Tuning a minibinder against a helix-turn-helix protein

The target was a helix-turn-helix protein from Selenomonadaceae.

Target sequence: MNDIRKYIDKKAKTDPEIYDRIVKESSNLDIAIALQNFRQSYGLSQREFANIVAKPQSTIARIENGNMSPSTKTLTEIASKFNKRVKFDFV

Starting binder: SDEPISRAVAKGLALALRIPRVMPRPFTEEDIEAVVEWMVRSLRDSGVDPEEAAPQIEEVARALRAQ

The two are predicted to dock like this:
Amino acid sequence: MNDIRKYIDKKAKTDPEIYDRIVKESSNLDIAIALQNFRQSYGLSQREFANIVAKPQSTIARIENGNMSPSTKTLTEIASKFNKRVKFDFV
Amino acid sequence: SDEPISRAVAKGLALALRIPRVMPRPFTEEDIEAVVEWMVRSLRDSGVDPEEAAPQIEEVARALRAQ
């Protein structure tokens, strides 16, 4: 079984904030996957998508690479250009 | 404090936790390469030469191979 959790638990003994960082980066990864899937569902390149949503292409790339945490306002602005709404669930 | 390096390590571990567990298997070299590339992209976006984080990247890769 793939279970990197033992490694993380050991690392947490010398880096007590590591779990908080992982949770934050996991959220960024969720958003990145969601945005990439949304864009790809229309068959759009990052550049084409960026033009439609009126954001820099570098901003779209950073979000999709997990390097930027967009605000909920940014997500709703993006969705509205496609006549969509953003739905949030706690899971 | 290597905040960009710590962030890159956290990104790699976040991705590793998502690699599917439906069918138990070792992390493949393809899996490890994907995790490393994710870390490298974070470092480059932060303006950090990935070679400066080579020890941390190698440590994560070794941990994945040991699973």

The structures and outcomes below are all model predictions, and none was tested experimentally.

The first design made Glu59Asp + Leu64Met in the binder's third helix. Glu59 had hydrogen-bonded to target Tyr7 and formed a salt bridge with target Lys11, while Leu64 rested on target Ile4. The model's best guess was that binding stayed about the same, so the starting binder remained the parent sequence. The shorter Asp59 kept the hydrogen bond without the salt bridge, suggesting that the bridge was dispensable. Met64 only grazed Ile4.

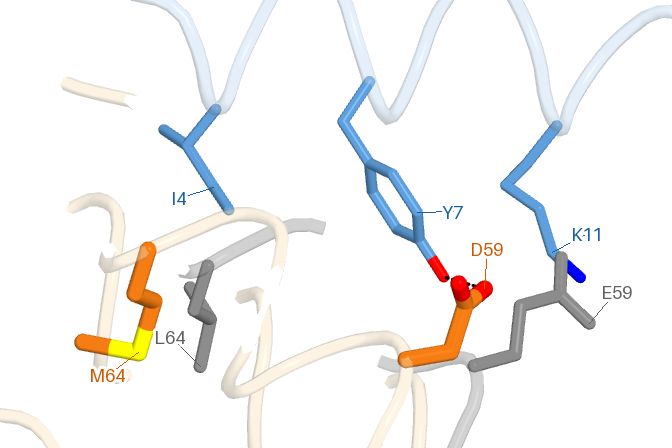
Glu59Asp + Leu64Met beside target Ile4, Tyr7 and Lys11, with old side chains gray, new ones orange and target residues blue. The close-ups each come from a single predicted structure, whose polar contacts are dashed; the description keeps to bonds found in a majority of the models.

Next came Leu13Phe + Glu51Arg. Leu13, in the first helix, sat among target Ile4, Tyr7, Ile8 and Ile22; Glu51 had no lasting target contact. Calculations indicated that the pair favored complex formation, and it became the parent sequence. Phe13 kept those neighbors and also reached target Lys11 and Ile18. Since Arg51 stayed off the interface, the likelier cause was the larger ring filling a mostly hydrophobic patch.

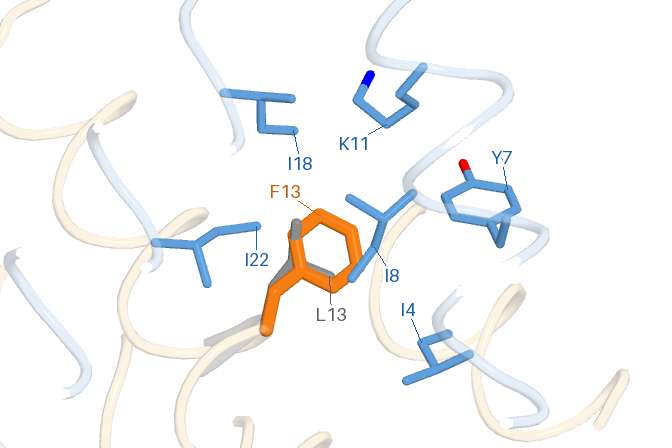
Leu13Phe among target Ile4, Tyr7, Ile8, Lys11, Ile18 and Ile22.

Lys11Glu + Arg41Ser + Gln67Leu followed. Binder Lys11 had lain against target Glu25 and hydrogen-bonded to target Asn65 and Asn67, both of which Arg41 brushed. The binder's terminal Gln67 touched target Asp3 and Ile4. With these substitutions, binding was expected to be far poorer, and they were dropped. No reliable bound arrangement emerged, though repulsion between the new glutamate and Glu25 was a plausible cause.

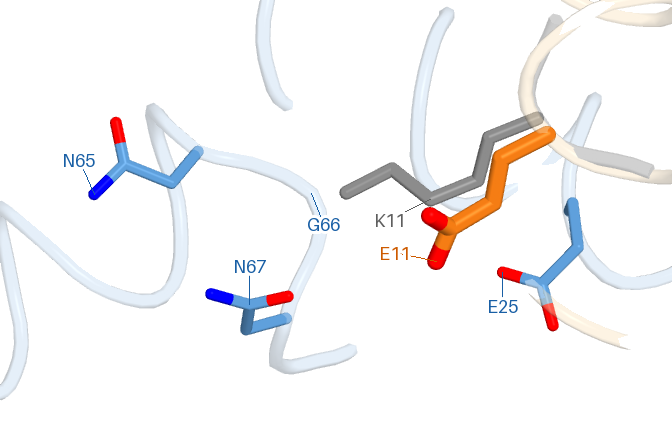
Lys11Glu with target Glu25, Asn65, Gly66 and Asn67.

In Ser42Gln + Glu59Trp + Gln67Leu, the outgoing serine had skimmed target Asn67, the glutamate had held target Tyr7 and Lys11, and the glutamine had hydrogen-bonded to the backbone of target Ile4. In sum, the prediction was a large setback, and the parent sequence stayed. Gln42 gained a hydrogen bond to Asn67 and Trp59 met target Tyr7 and Lys10, but the salt bridge and the bond to Ile4 disappeared. Binder Phe13 also lost target Ile4 and Ile18, so the bulky tryptophan may have shifted the central packing.

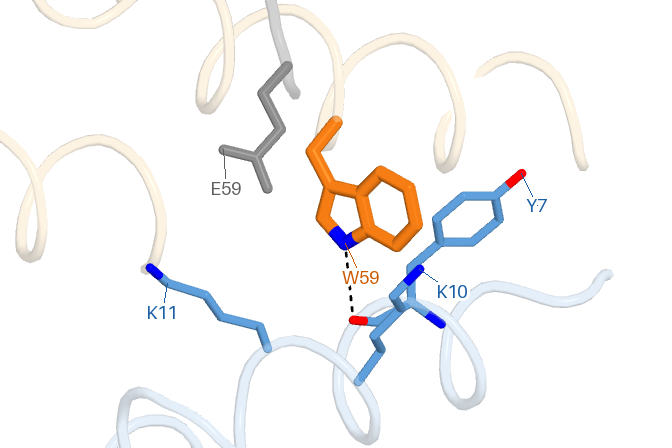
Glu59Trp beside target Tyr7, Lys10 and Lys11.

Arg7Thr + Trp38Tyr changed two large side chains. Arg7 had paired with target Glu25 and hydrogen-bonded to the backbone of target Gly66, while Trp38, in the second helix, covered target Leu29, Asn65 and Gly66. Predicted binding improved over the parent sequence, and both were carried forward. Thr7 hardly reached Glu25 and Tyr38 kept only Leu29, while binder Arg18 gained target Ile33. With contacts mostly lost, the interface offered no clear explanation.

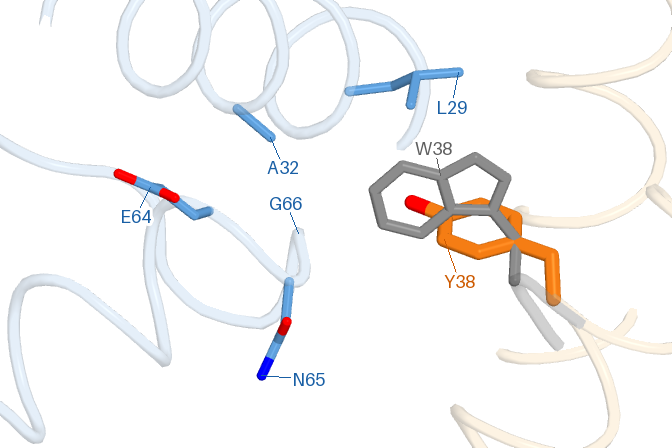
Trp38Tyr near target Leu29, Asn65 and Gly66.

The next design was Leu15Ile + Glu59Val. Leu15 had leaned on target Leu29, and Glu59 on target Tyr7 and Lys11. The pair greatly weakened modelled binding and was discarded. Ile15 still met Leu29, although binder Tyr38 no longer did, and Val59 made neither the hydrogen bond nor the salt bridge. Losing that polar anchor probably hurt, and both new residues are beta-branched, which helices tend to disfavor.

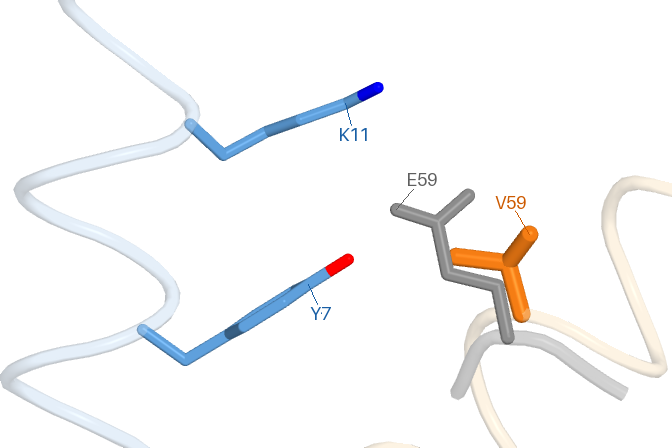
Glu59Val beside target Tyr7 and Lys11.

Ser6Leu + Asp45Asn replaced a serine resting on target Arg21 and an aspartate hydrogen-bonded to target Asn67. The estimate was that binding changed little, so neither was kept. Leu6 spread onto target Glu17 and Ile18, and binder Glu3 and Thr7 made polar contacts with that arginine. However, Asn45 lost the hydrogen bond and binder Phe13 lost Ile18, so gains and losses may have cancelled.

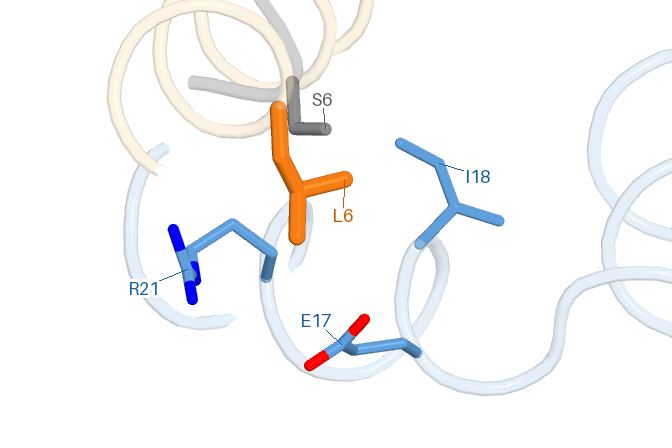
Ser6Leu with target Glu17, Ile18 and Arg21.

Phe13Leu + Arg18Gln altered the first helix, where Phe13 occupied the hydrophobic patch and Arg18 lay along target Leu29 and Ile33 while pairing with target Asp30. According to the calculations, this disfavored complex formation, and the parent sequence stood. Leu13 fell short of target Lys11 and Ile18, while Gln18 gave up Ile33 and traded the salt bridge for a hydrogen bond. This fit a preference for phenylalanine, although the lost charge could also have mattered.

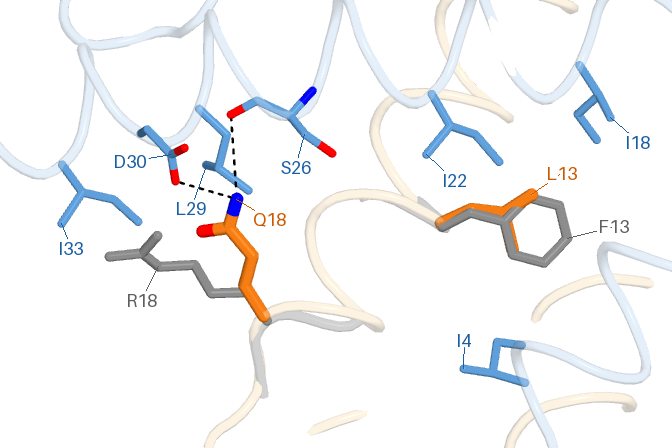
Phe13Leu + Arg18Gln with target Ile18, Ile22, Leu29, Asp30 and Ile33.

On the same helix came Ala10Met + Leu17Met. Ala10 had nestled against target Arg21, Ile22 and Glu25, and Leu17 against target Ile4 and Ile8. With both in place, binding was predicted to be much poorer, and the design was set aside. Met10 reached target Ile18 as binder Phe13 lost it, and Met17 made only glancing contacts. The long side chain at position 10 may have crowded a closely fitting surface.

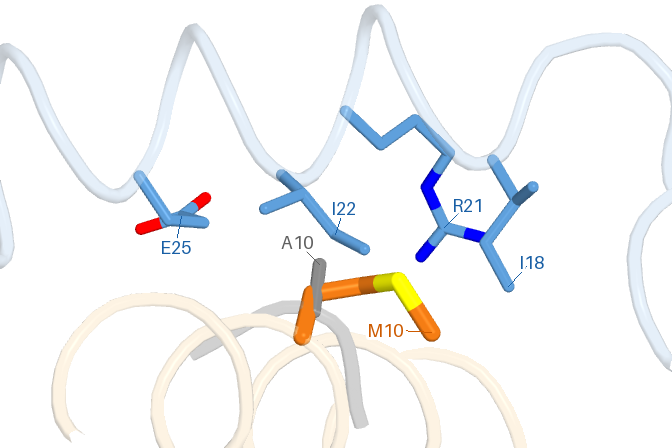
Ala10Met among target Ile18, Arg21, Ile22 and Glu25.

Phe27Tyr + Gln67Lys lay outside the helices. Phe27 had brushed target Asn2 and Ile4, and Gln67 had rested on target Asp3 and Ile4. The computed verdict was an improvement, making this the parent sequence. Tyr27 settled more firmly on Asn2 and Ile4. Lys67 left the interface, but the backbone of binder Ala63, Leu64 and Ala66 hydrogen-bonded to Asn2. A closer hold on the target's N-terminal end may have helped.

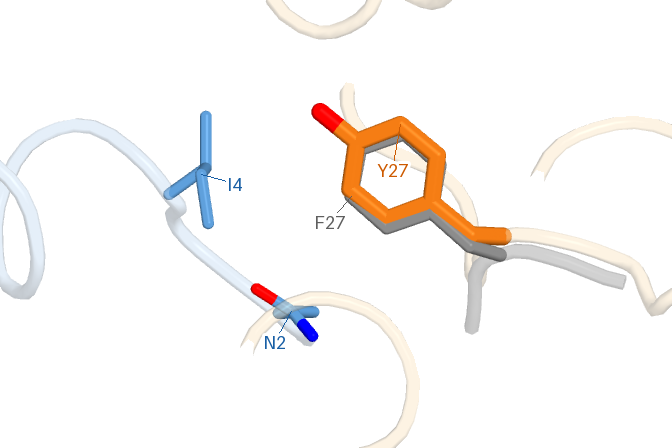
Phe27Tyr beside target Asn2 and Ile4.

Arg21His + Pro24Gly + Lys67Gln involved binder residues with little contact: only Pro24 grazed the target, at Met1. Modelled binding improved relative to the parent sequence, and all three were adopted. His21 and Gly24 made no stable contacts, while the restored Gln67 touched target Asp3 and hydrogen-bonded to the backbone of target Ile4. That bond may have contributed, but the recently gained backbone bonds to target Asn2 vanished, leaving the cause uncertain.

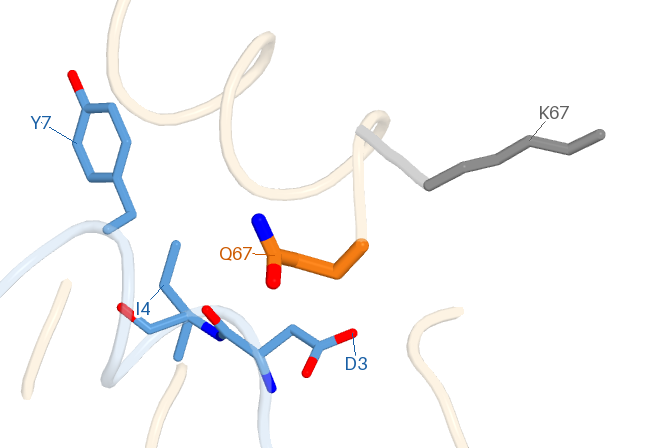
Lys67Gln near target Asp3, Ile4 and Tyr7, with the old binder laid onto the new pose.

Leu17Phe + Gln67Tyr introduced two rings. Leu17 had sat against target Ile4, Arg5 and Ile8, and Gln67 against target Asp3 and Ile4. The pair weakened predicted binding and was not kept. Phe17 added target Met1 and Ile22, but binder Phe13 lost target Lys11 and Ile18, and Tyr67 lacked the backbone hydrogen bond. The two phenylalanines, a helical turn apart, may have competed for space.

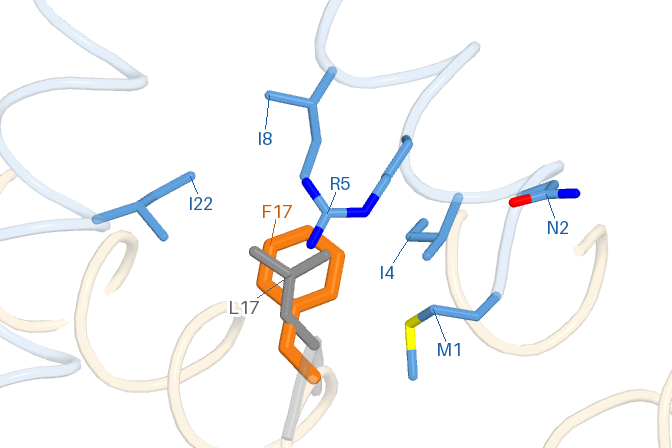
Leu17Phe among target Met1, Ile4, Arg5, Ile8 and Ile22.

Lys11Asn + Phe13Val replaced the lysine that linked to target Glu25 and the Gly66 backbone, along with the ring in the hydrophobic patch. The model suggested far weaker binding, and the parent sequence was retained. It could not place this binder with confidence, but both shorter side chains would presumably have struggled to reach the old partners.

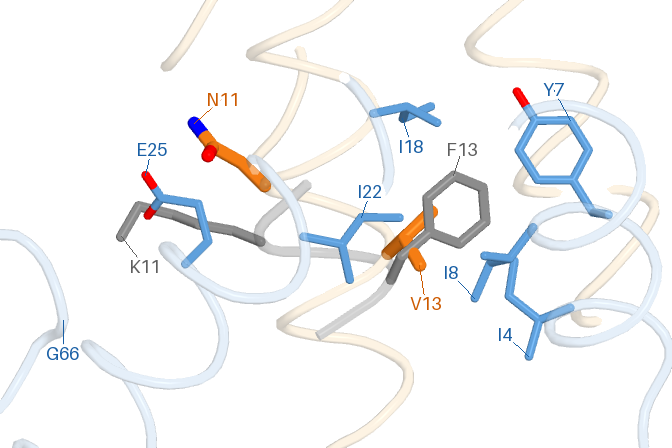
Lys11Asn + Phe13Val with target Ile4, Tyr7, Ile8, Ile22, Glu25 and Gly66.

In Ser6Gln + Pro20Glu, the serine had touched target Arg21 and the proline had just reached target Asn2. Calculations indicated a roughly neutral effect on complex formation, so the parent sequence stayed. Gln6 hydrogen-bonded to that arginine, and Glu20 formed a salt bridge with target Arg5. Such peripheral polar pairs may have barely repaid the cost of shedding water.

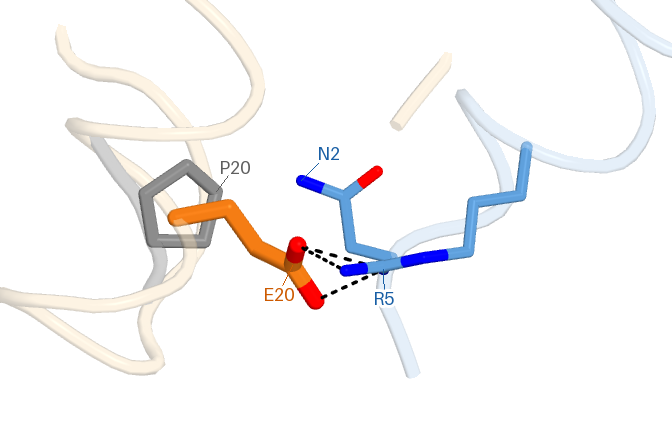
Pro20Glu beside target Asn2 and Arg5.

Val9Ile + Tyr38Ser changed a valine with no regular target contact and the tyrosine lying on target Leu29. Once both were made, expected binding was far poorer, and neither was adopted. Neither new residue engaged the target, and binder Phe13 lost target Lys11. Removing the ring from Leu29 seemed the likelier cause, though Ile9 could have disturbed the binder's own packing.

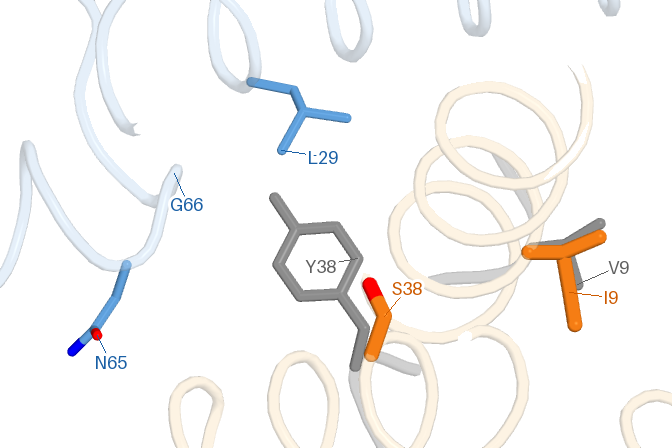
Val9Ile + Tyr38Ser with target Leu29, Asn65 and Gly66.

Thr7Tyr + Tyr38Asp + Asp45Ala replaced residues that had, respectively, skimmed target Glu25, covered target Leu29 and hydrogen-bonded to target Asn67. The predicted result was a major setback, and the design was dropped. No dependable complex emerged to explain it, but a charge beside the hydrophobic Leu29 and a missing partner for Asn67 were both plausible liabilities.

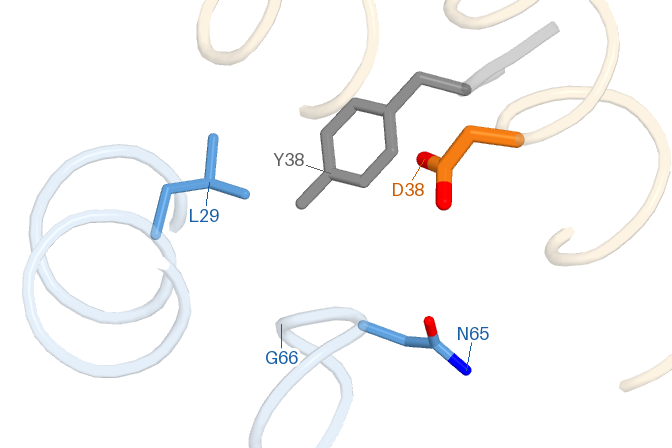
Tyr38Asp near target Leu29, Asn65 and Gly66.

The best design overall carried Arg7Thr + Leu13Phe + Arg21His + Pro24Gly + Phe27Tyr + Trp38Tyr + Glu51Arg. It had a confidently modelled interface and was predicted to bind far better than the starting binder.

Final binder: SDEPISTAVAKGFALALRIPHVMGRPYTEEDIEAVVEYMVRSLRDSGVDPREAAPQIEEVARALRAQ

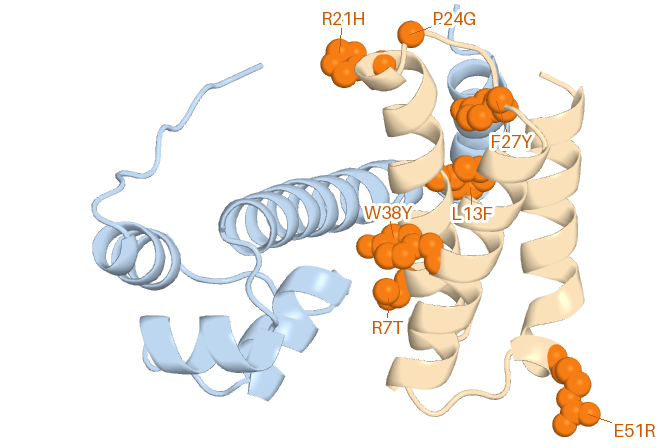
The whole final complex, with the target pale blue, the binder pale orange and side chains that differ from the start as orange spheres.

Because substitutions always came in groups, the preferences at single positions are inferences. The predictions favored a binder whose first helix carried most of the interface, with Phe13 in the hydrophobic patch around target Ile4, Tyr7, Ile8, Ile18 and Ile22, flanked by a small Ala10 and an aliphatic Leu17. They also favored positive charges at binder positions 11 and 18, facing target Glu25 and Asp30.

Around that helix, the favored binder had an aromatic residue at 38 against target Leu29, an acidic one at 59 hydrogen-bonded to target Tyr7, and tyrosine at 27 beside target Asn2. Glutamine suited position 67, although lysine also appeared in an improved design. The predictions argued against shrinking position 13, adding bulk at 10 or 17, removing the ring at 38, or giving up the charges at 11, 18 and 59. Extra contacts around the edge did not reliably help, and no design that loosened the packing of Phe13 improved predicted binding.